# Substitutions in a minibinder against a phospholipase D-like protein

A site that mixes arginine and lysine with leucine and proline asks a binder to accommodate flexible, well-hydrated charges right beside nonpolar surface. The target here, a phospholipase D-like domain-containing protein from Gammaproteobacteria, presents such a site on a helix and nearby loops.

Target sequence: MPLAIGTDDTLQSLSRSEASQALASLVAACSRSLWIRVPLLDELTADSEVCEAIKTMAISSERIDIRILFDDHDNAIRDGHRIVHLARRLPSRLQLRQTQQDDRDAQACHAIGDGTGLFEAKGWPRPDRVHLCGHRLPRAPRLARDFREHWERAGGNPELRELRL

Starting minibinder, 83 residues: SESIKLRKADVLKKIGDDNKEVTKAFKLGKSLFLEKEGDNYFLTLLGKKNEVLFQVKAKANKKAEKELLKKFKEGAKKFIKSQ

All structures and outcomes are computed predictions, and no binding has been measured. Each variant is compared with the parent, the best design up to that point. Substitutions are always in the binder, and residues numbered above 100 belong to the target.

## E37D

E37, on the binder's second strand, forms salt bridges with target K122, R139 and R142. After E37D, the binder is predicted to hold the target more tightly than the parent does.

D37 keeps these bridges and also rests against R142, as binder F42 now does. Aspartate carries the same charge on a shorter, less flexible side chain, which may let the arginine settle closer to the sheet. E37D is carried forward.

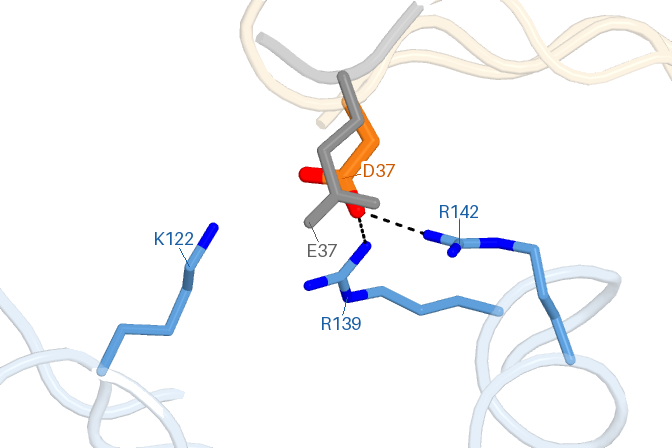
E37D with target K122, R139 and R142, showing the old side chain in gray, the new one in orange and target residues in blue. The close-ups each come from a single predicted structure, whose polar contacts are dashed; the text goes by what most predictions agree on, which may be fewer bonds.

## F33A

F33, also on the second strand, lies against target L137 and P138. In the F33A variant, predicted recognition of the target is far poorer than in the parent.

No reliable bound arrangement emerges. A methyl group probably leaves much of the leucine and proline uncovered, and the parent keeps F33.

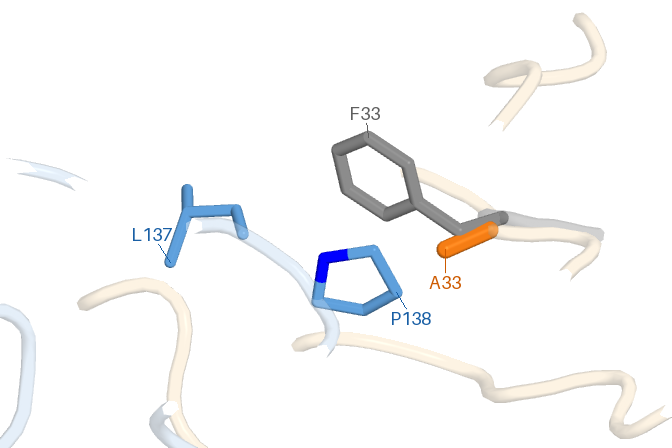
F33A laid onto the parent's pose, with target L137 and P138.

## V52M

V52 sits in a binder loop and touches P141 and R145 on the target helix. As a variant of the parent, V52M is predicted to be a weaker binder.

M52 contacts R142 and R145 but no longer P141. The long, flexible side chain appears to trade a compact fit against the proline for a less useful contact, so V52 stays.

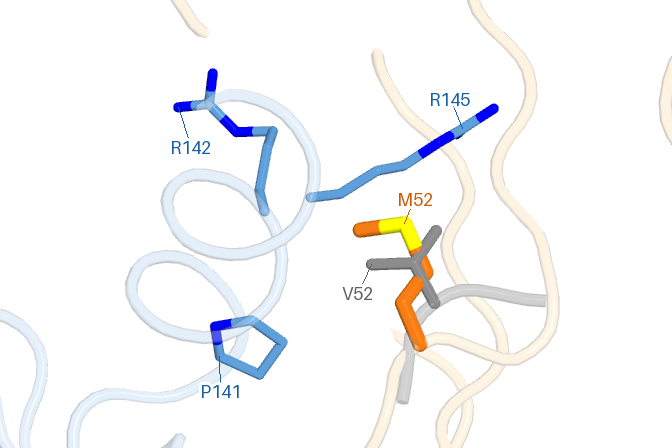
V52M with target P141, R142 and R145.

## F33I

F33I puts a branched aliphatic side chain in place of the ring that covers target L137 and P138. After this substitution, the binder is expected to bind far more loosely.

Its placement on the target is too uncertain to assign contacts. Hydrophobic character alone seems insufficient here, and the substitution is dropped.

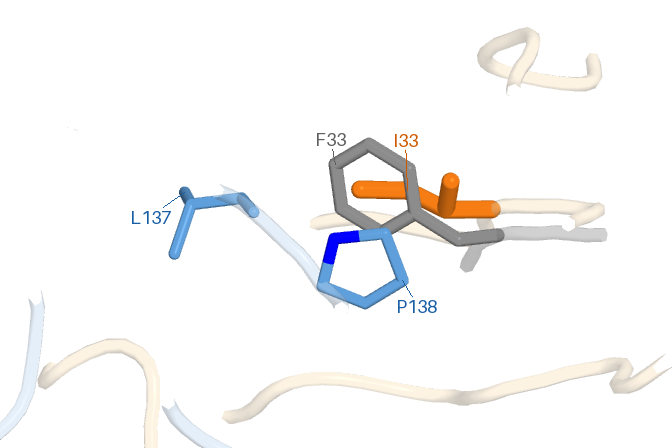
F33I with target L137 and P138.

## F33V

F33V replaces the same ring, next to target L137 and P138, with a smaller branched residue. The binder's modelled hold on the target is much looser than the parent's.

Again the complex is poorly defined. Valine branches close to the backbone and plausibly lacks both the reach and the flat face of phenylalanine. The parent is unchanged.

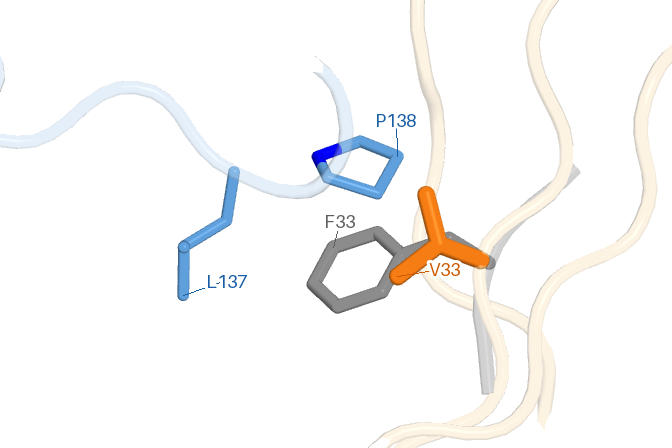
F33V superimposed on the parent's pose, with target L137 and P138.

## S3R

S3, on the binder's first strand, touches target P138. In the S3R variant, computed recognition is much poorer than in the parent.

The variant has no dependable docking position. Arginine brings bulk and positive charge near target R136 and R139, so crowding, repulsion or both may be responsible. S3 is retained.

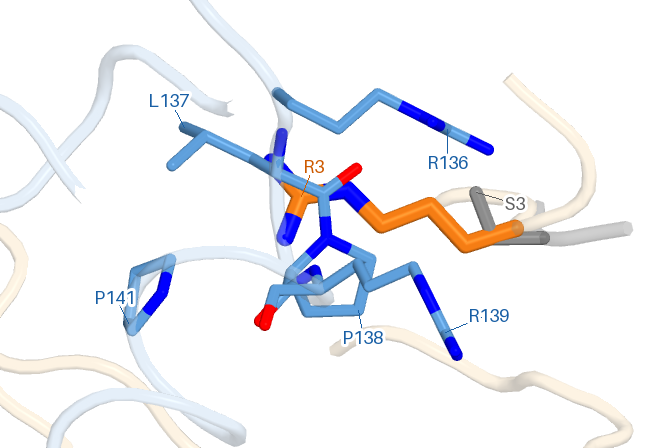
S3R laid onto the parent's pose, with target R136, L137, P138, R139 and P141.

## F42W

F42, on the binder's third strand, rests against target R142. The F42W variant is predicted to be about as effective a binder as the parent.

W42 still meets R142. Binder S3 gains a hydrogen bond to the L137 backbone, while binder D37 and Q55 lose their packing against R142. These changes may offset one another, and the larger ring is not carried forward.

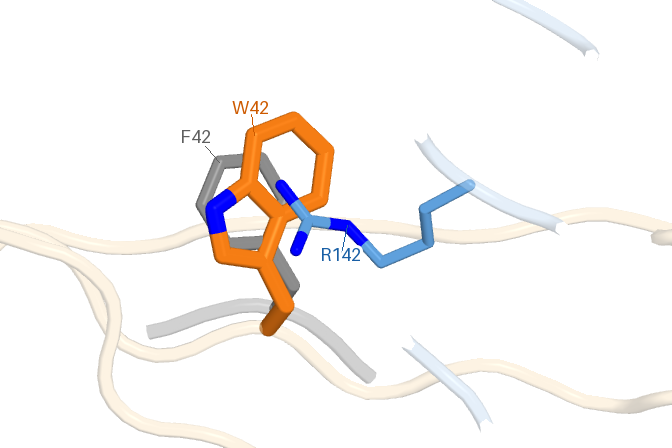
F42W with target R142.

## F54K

F54, on the binder's fourth strand, only grazes target R145. After F54K, the binder is expected to bind more tightly.

K54 makes no persistent contact with the target, so the contacts do not explain the gain. The parent becomes E37D+F54K.

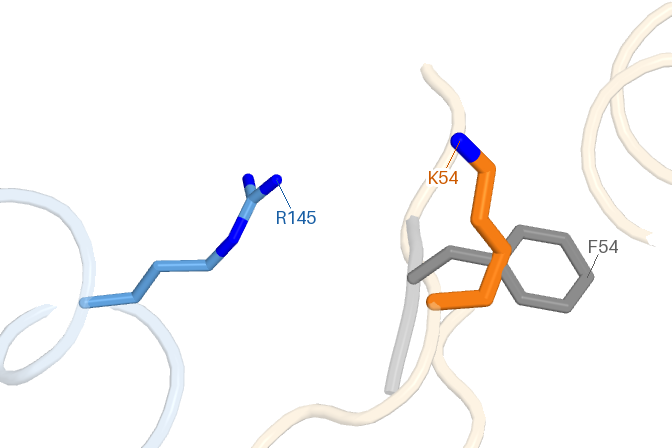
F54K with target R145.

## E35Y

E35, on the binder's second strand, lies against target P138 and forms salt bridges with R139 and R142. After E35Y, the binder is predicted to hold the target far more loosely than the parent does.

No trustworthy complex results. Tyrosine cannot balance the charge of the arginines, and its ring may also fit poorly between them. E35 stays.

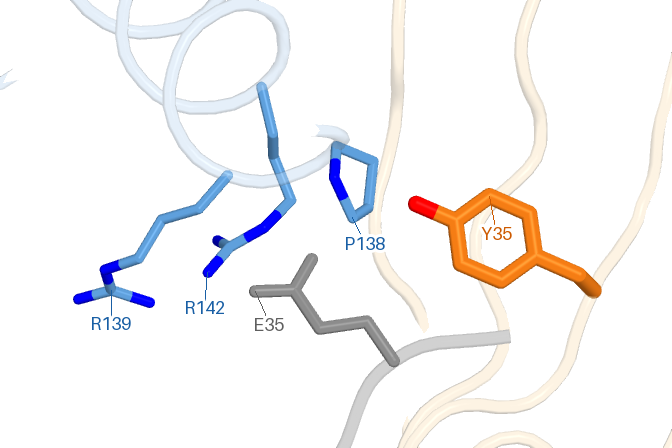
E35Y superimposed on the parent's pose, with target P138, R139 and R142.

## F33A on the E37D+F54K parent

In this parent, binder F33 still covers target L137 and P138. With F33A, predicted recognition is poorer than in the parent.

This time a bound arrangement is defined, and A33 touches P138 but not L137. The missing contact supports the inference that alanine is too small to span the patch. F33 is kept.

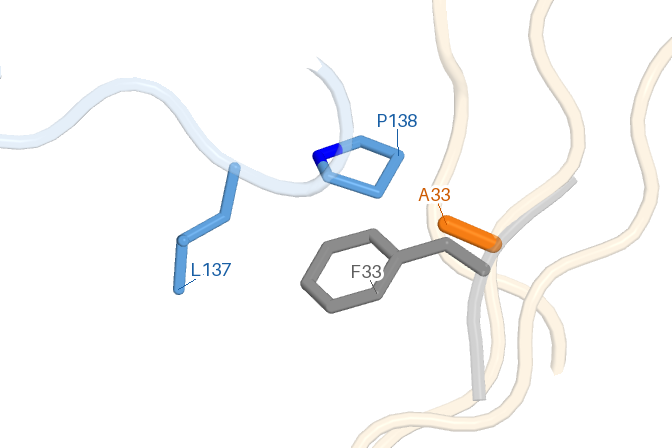
F33A with target L137 and P138.

## T44V

T44, on the binder's third strand, contacts target P138. As a variant of the parent, T44V is computed to be a stronger binder.

V44 touches both P138 and R142, while binder D37 loses its packing against R142. Valine has nearly the shape of threonine, with a methyl group replacing the hydroxyl. That probably suits the proline ring and the aliphatic stretch of the arginine without demanding more room. T44V joins the parent.

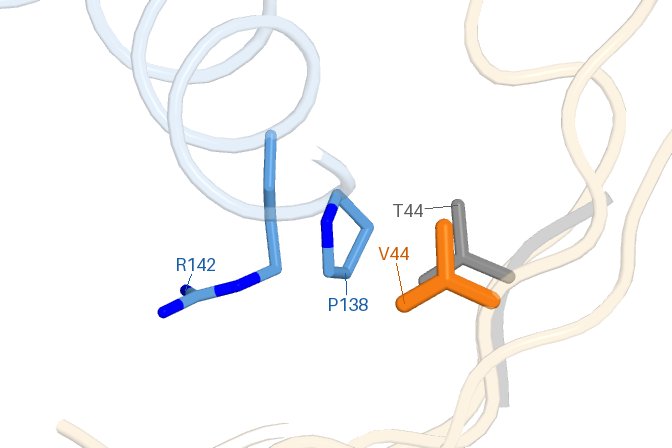
T44V with target P138 and R142.

## K54F+Q55D

On the binder's fourth strand, K54 now brushes target R145, and Q55 lies against R142. After K54F+Q55D, which restores the original phenylalanine and puts an acid beside it, the binder is expected to bind more tightly.

D55 forms salt bridges with R142 and R145, F54 has no lasting target contact, and binder V52 gains contact with R142. The new charge pairs are a plausible explanation, although neither substitution is tested alone in this parent. Both are carried forward, giving E37D+T44V+Q55D.

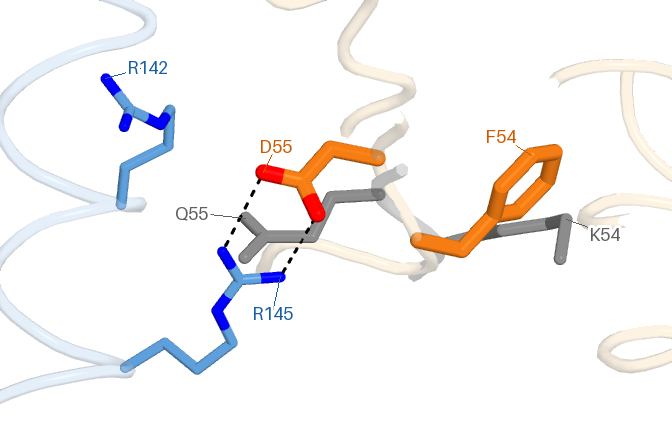
K54F+Q55D with target R142 and R145.

## V52I

Binder V52 now rests against target P141, R142 and R145. After V52I, the binder's predicted hold on the target is looser than the parent's.

I52 touches the same residues, but binder D55 loses its salt bridge with R142. The extra carbon may nudge the arginine away from that acid. As with methionine, a side chain larger than valine seems to fit less well, and V52 remains.

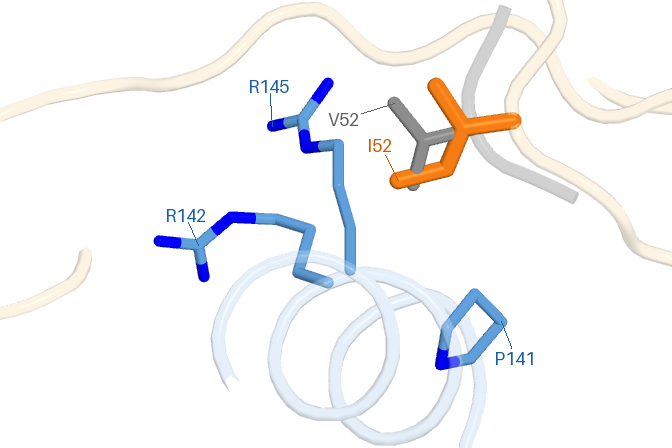
V52I with target P141, R142 and R145.

## E35L

Binder E35 lies against target P138, R139 and R142 and pairs its charge with both arginines. In the E35L variant, modelled recognition is far poorer than in the parent.

The binder cannot be placed with confidence. Leucine is close to glutamate in size, so loss of the carboxylate is the simplest explanation shared with E35Y. The parent keeps E35.

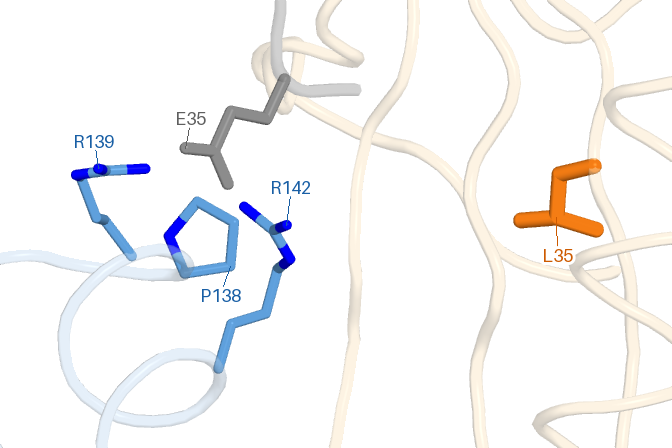
E35L laid onto the parent's pose, with target P138, R139 and R142.

## N50Y

N50, in a binder loop, touches target T116 and L137. The N50Y variant is predicted to be a much weaker binder than the parent.

Its bound geometry is unresolved. The aromatic ring may be too large for this space, or the loop may depend on a backbone conformation that asparagine adopts more readily. N50 is retained.

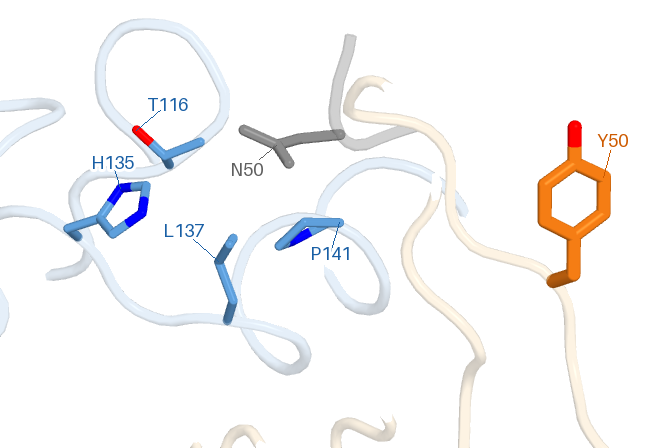
N50Y superimposed on the parent's pose, with target T116, H135, L137 and P141.

## F33I on the E37D+T44V+Q55D parent

Binder F33 continues to lie over target L137 and P138 in this parent. After F33I, the binder is expected to bind more loosely.

I33 reaches both residues, but binder E35 no longer packs against R139. Touching the same partners apparently does not reproduce the fit of the flat ring, and F33 stays.

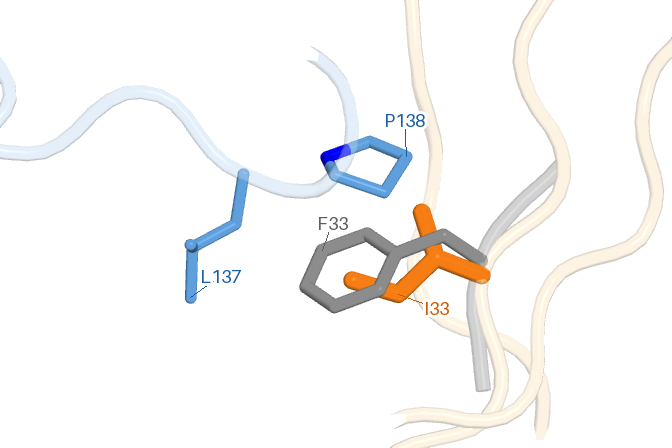
F33I with target L137 and P138.

## L46W

L46, on the binder's third strand, nestles against target L137, P138 and P141. After L46W, the binder is predicted to hold the target much more loosely than the parent does.

No well-defined complex is obtained. The bulky indole probably overfills the space and keeps the sheet away from the target helix. The substitution is not kept.

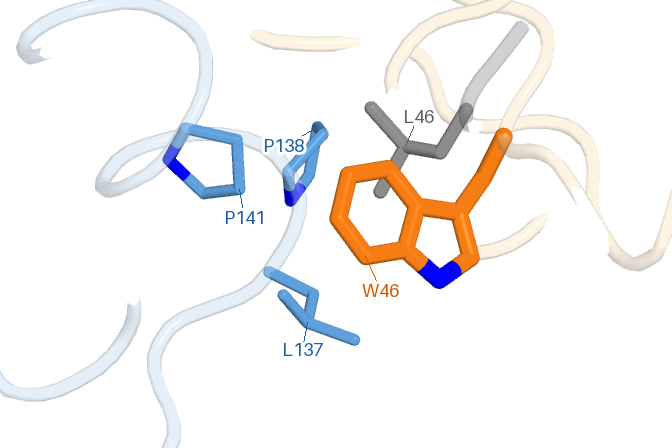
L46W laid onto the parent's pose, with target L137, P138 and P141.

## L46F

L46F puts a smaller ring than tryptophan's where leucine meets target L137, P138 and P141. In this variant, predicted recognition is far poorer than in the parent.

The binder's position is again uncertain. Together with L46W, this suggests that the space fits a branched aliphatic side chain and has little room for a rigid ring. L46 remains.

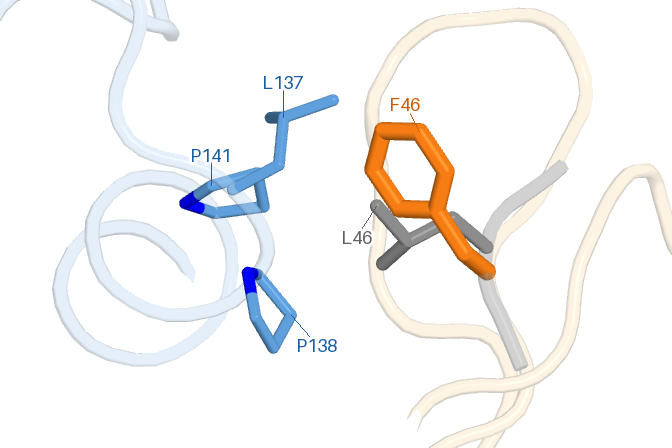
L46F superimposed on the parent's pose, with target L137, P138 and P141.

## The resulting design

The best design overall is E37D+T44V+Q55D, which is predicted to bind far better than the starting minibinder. Position 54 ends as the phenylalanine it begins with.

Final sequence: SESIKLRKADVLKKIGDDNKEVTKAFKLGKSLFLEKDGDNYFLVLLGKKNEVLFDVKAKANKKAEKELLKKFKEGAKKFIKSQ

Its interface is modelled with confidence. Binder F33, V44, L46, N50 and V52 together cover target L137, P138 and P141. Beside them, E35 forms salt bridges with R139 and R142, D37 with K122 and R139, and D55 with R142 and R145. At the binder's N-terminus, S1 makes a backbone hydrogen bond with R136, and S3 hydrogen-bonds to the backbone of L137.

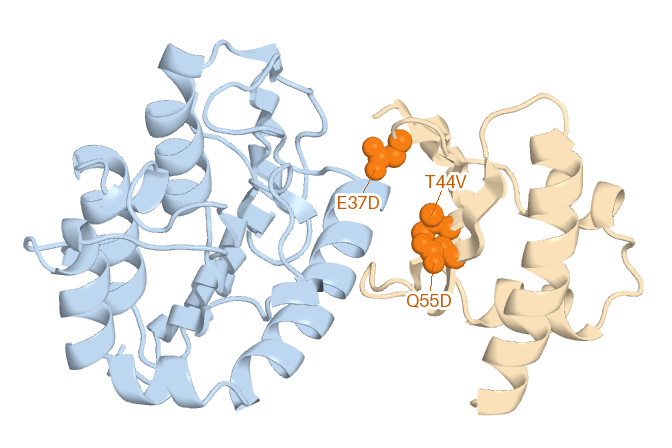
The whole final complex, with the target in pale blue, the binder in pale orange and the side chains changed by E37D+T44V+Q55D as orange spheres.

## What this target wants from a binder

The predictions favor closely fitted nonpolar side chains over the target's leucine and prolines: phenylalanine at binder position 33, leucine at 46, and valine at 44 and 52. For the adjacent basic residues they favor acids, with glutamate at 35 and aspartate at 37 and 55, although the support for D55 comes from a paired substitution. Position 42 accepts either phenylalanine or tryptophan against target R142, and position 54 offers little direct contact.

They disfavor trading the ring at 33 for a smaller aliphatic group, removing the charge at 35, or placing arginine at 3. Added bulk is also best avoided where compact residues already meet the target, which means aromatic rings at 46 and 50 and side chains larger than valine at 52.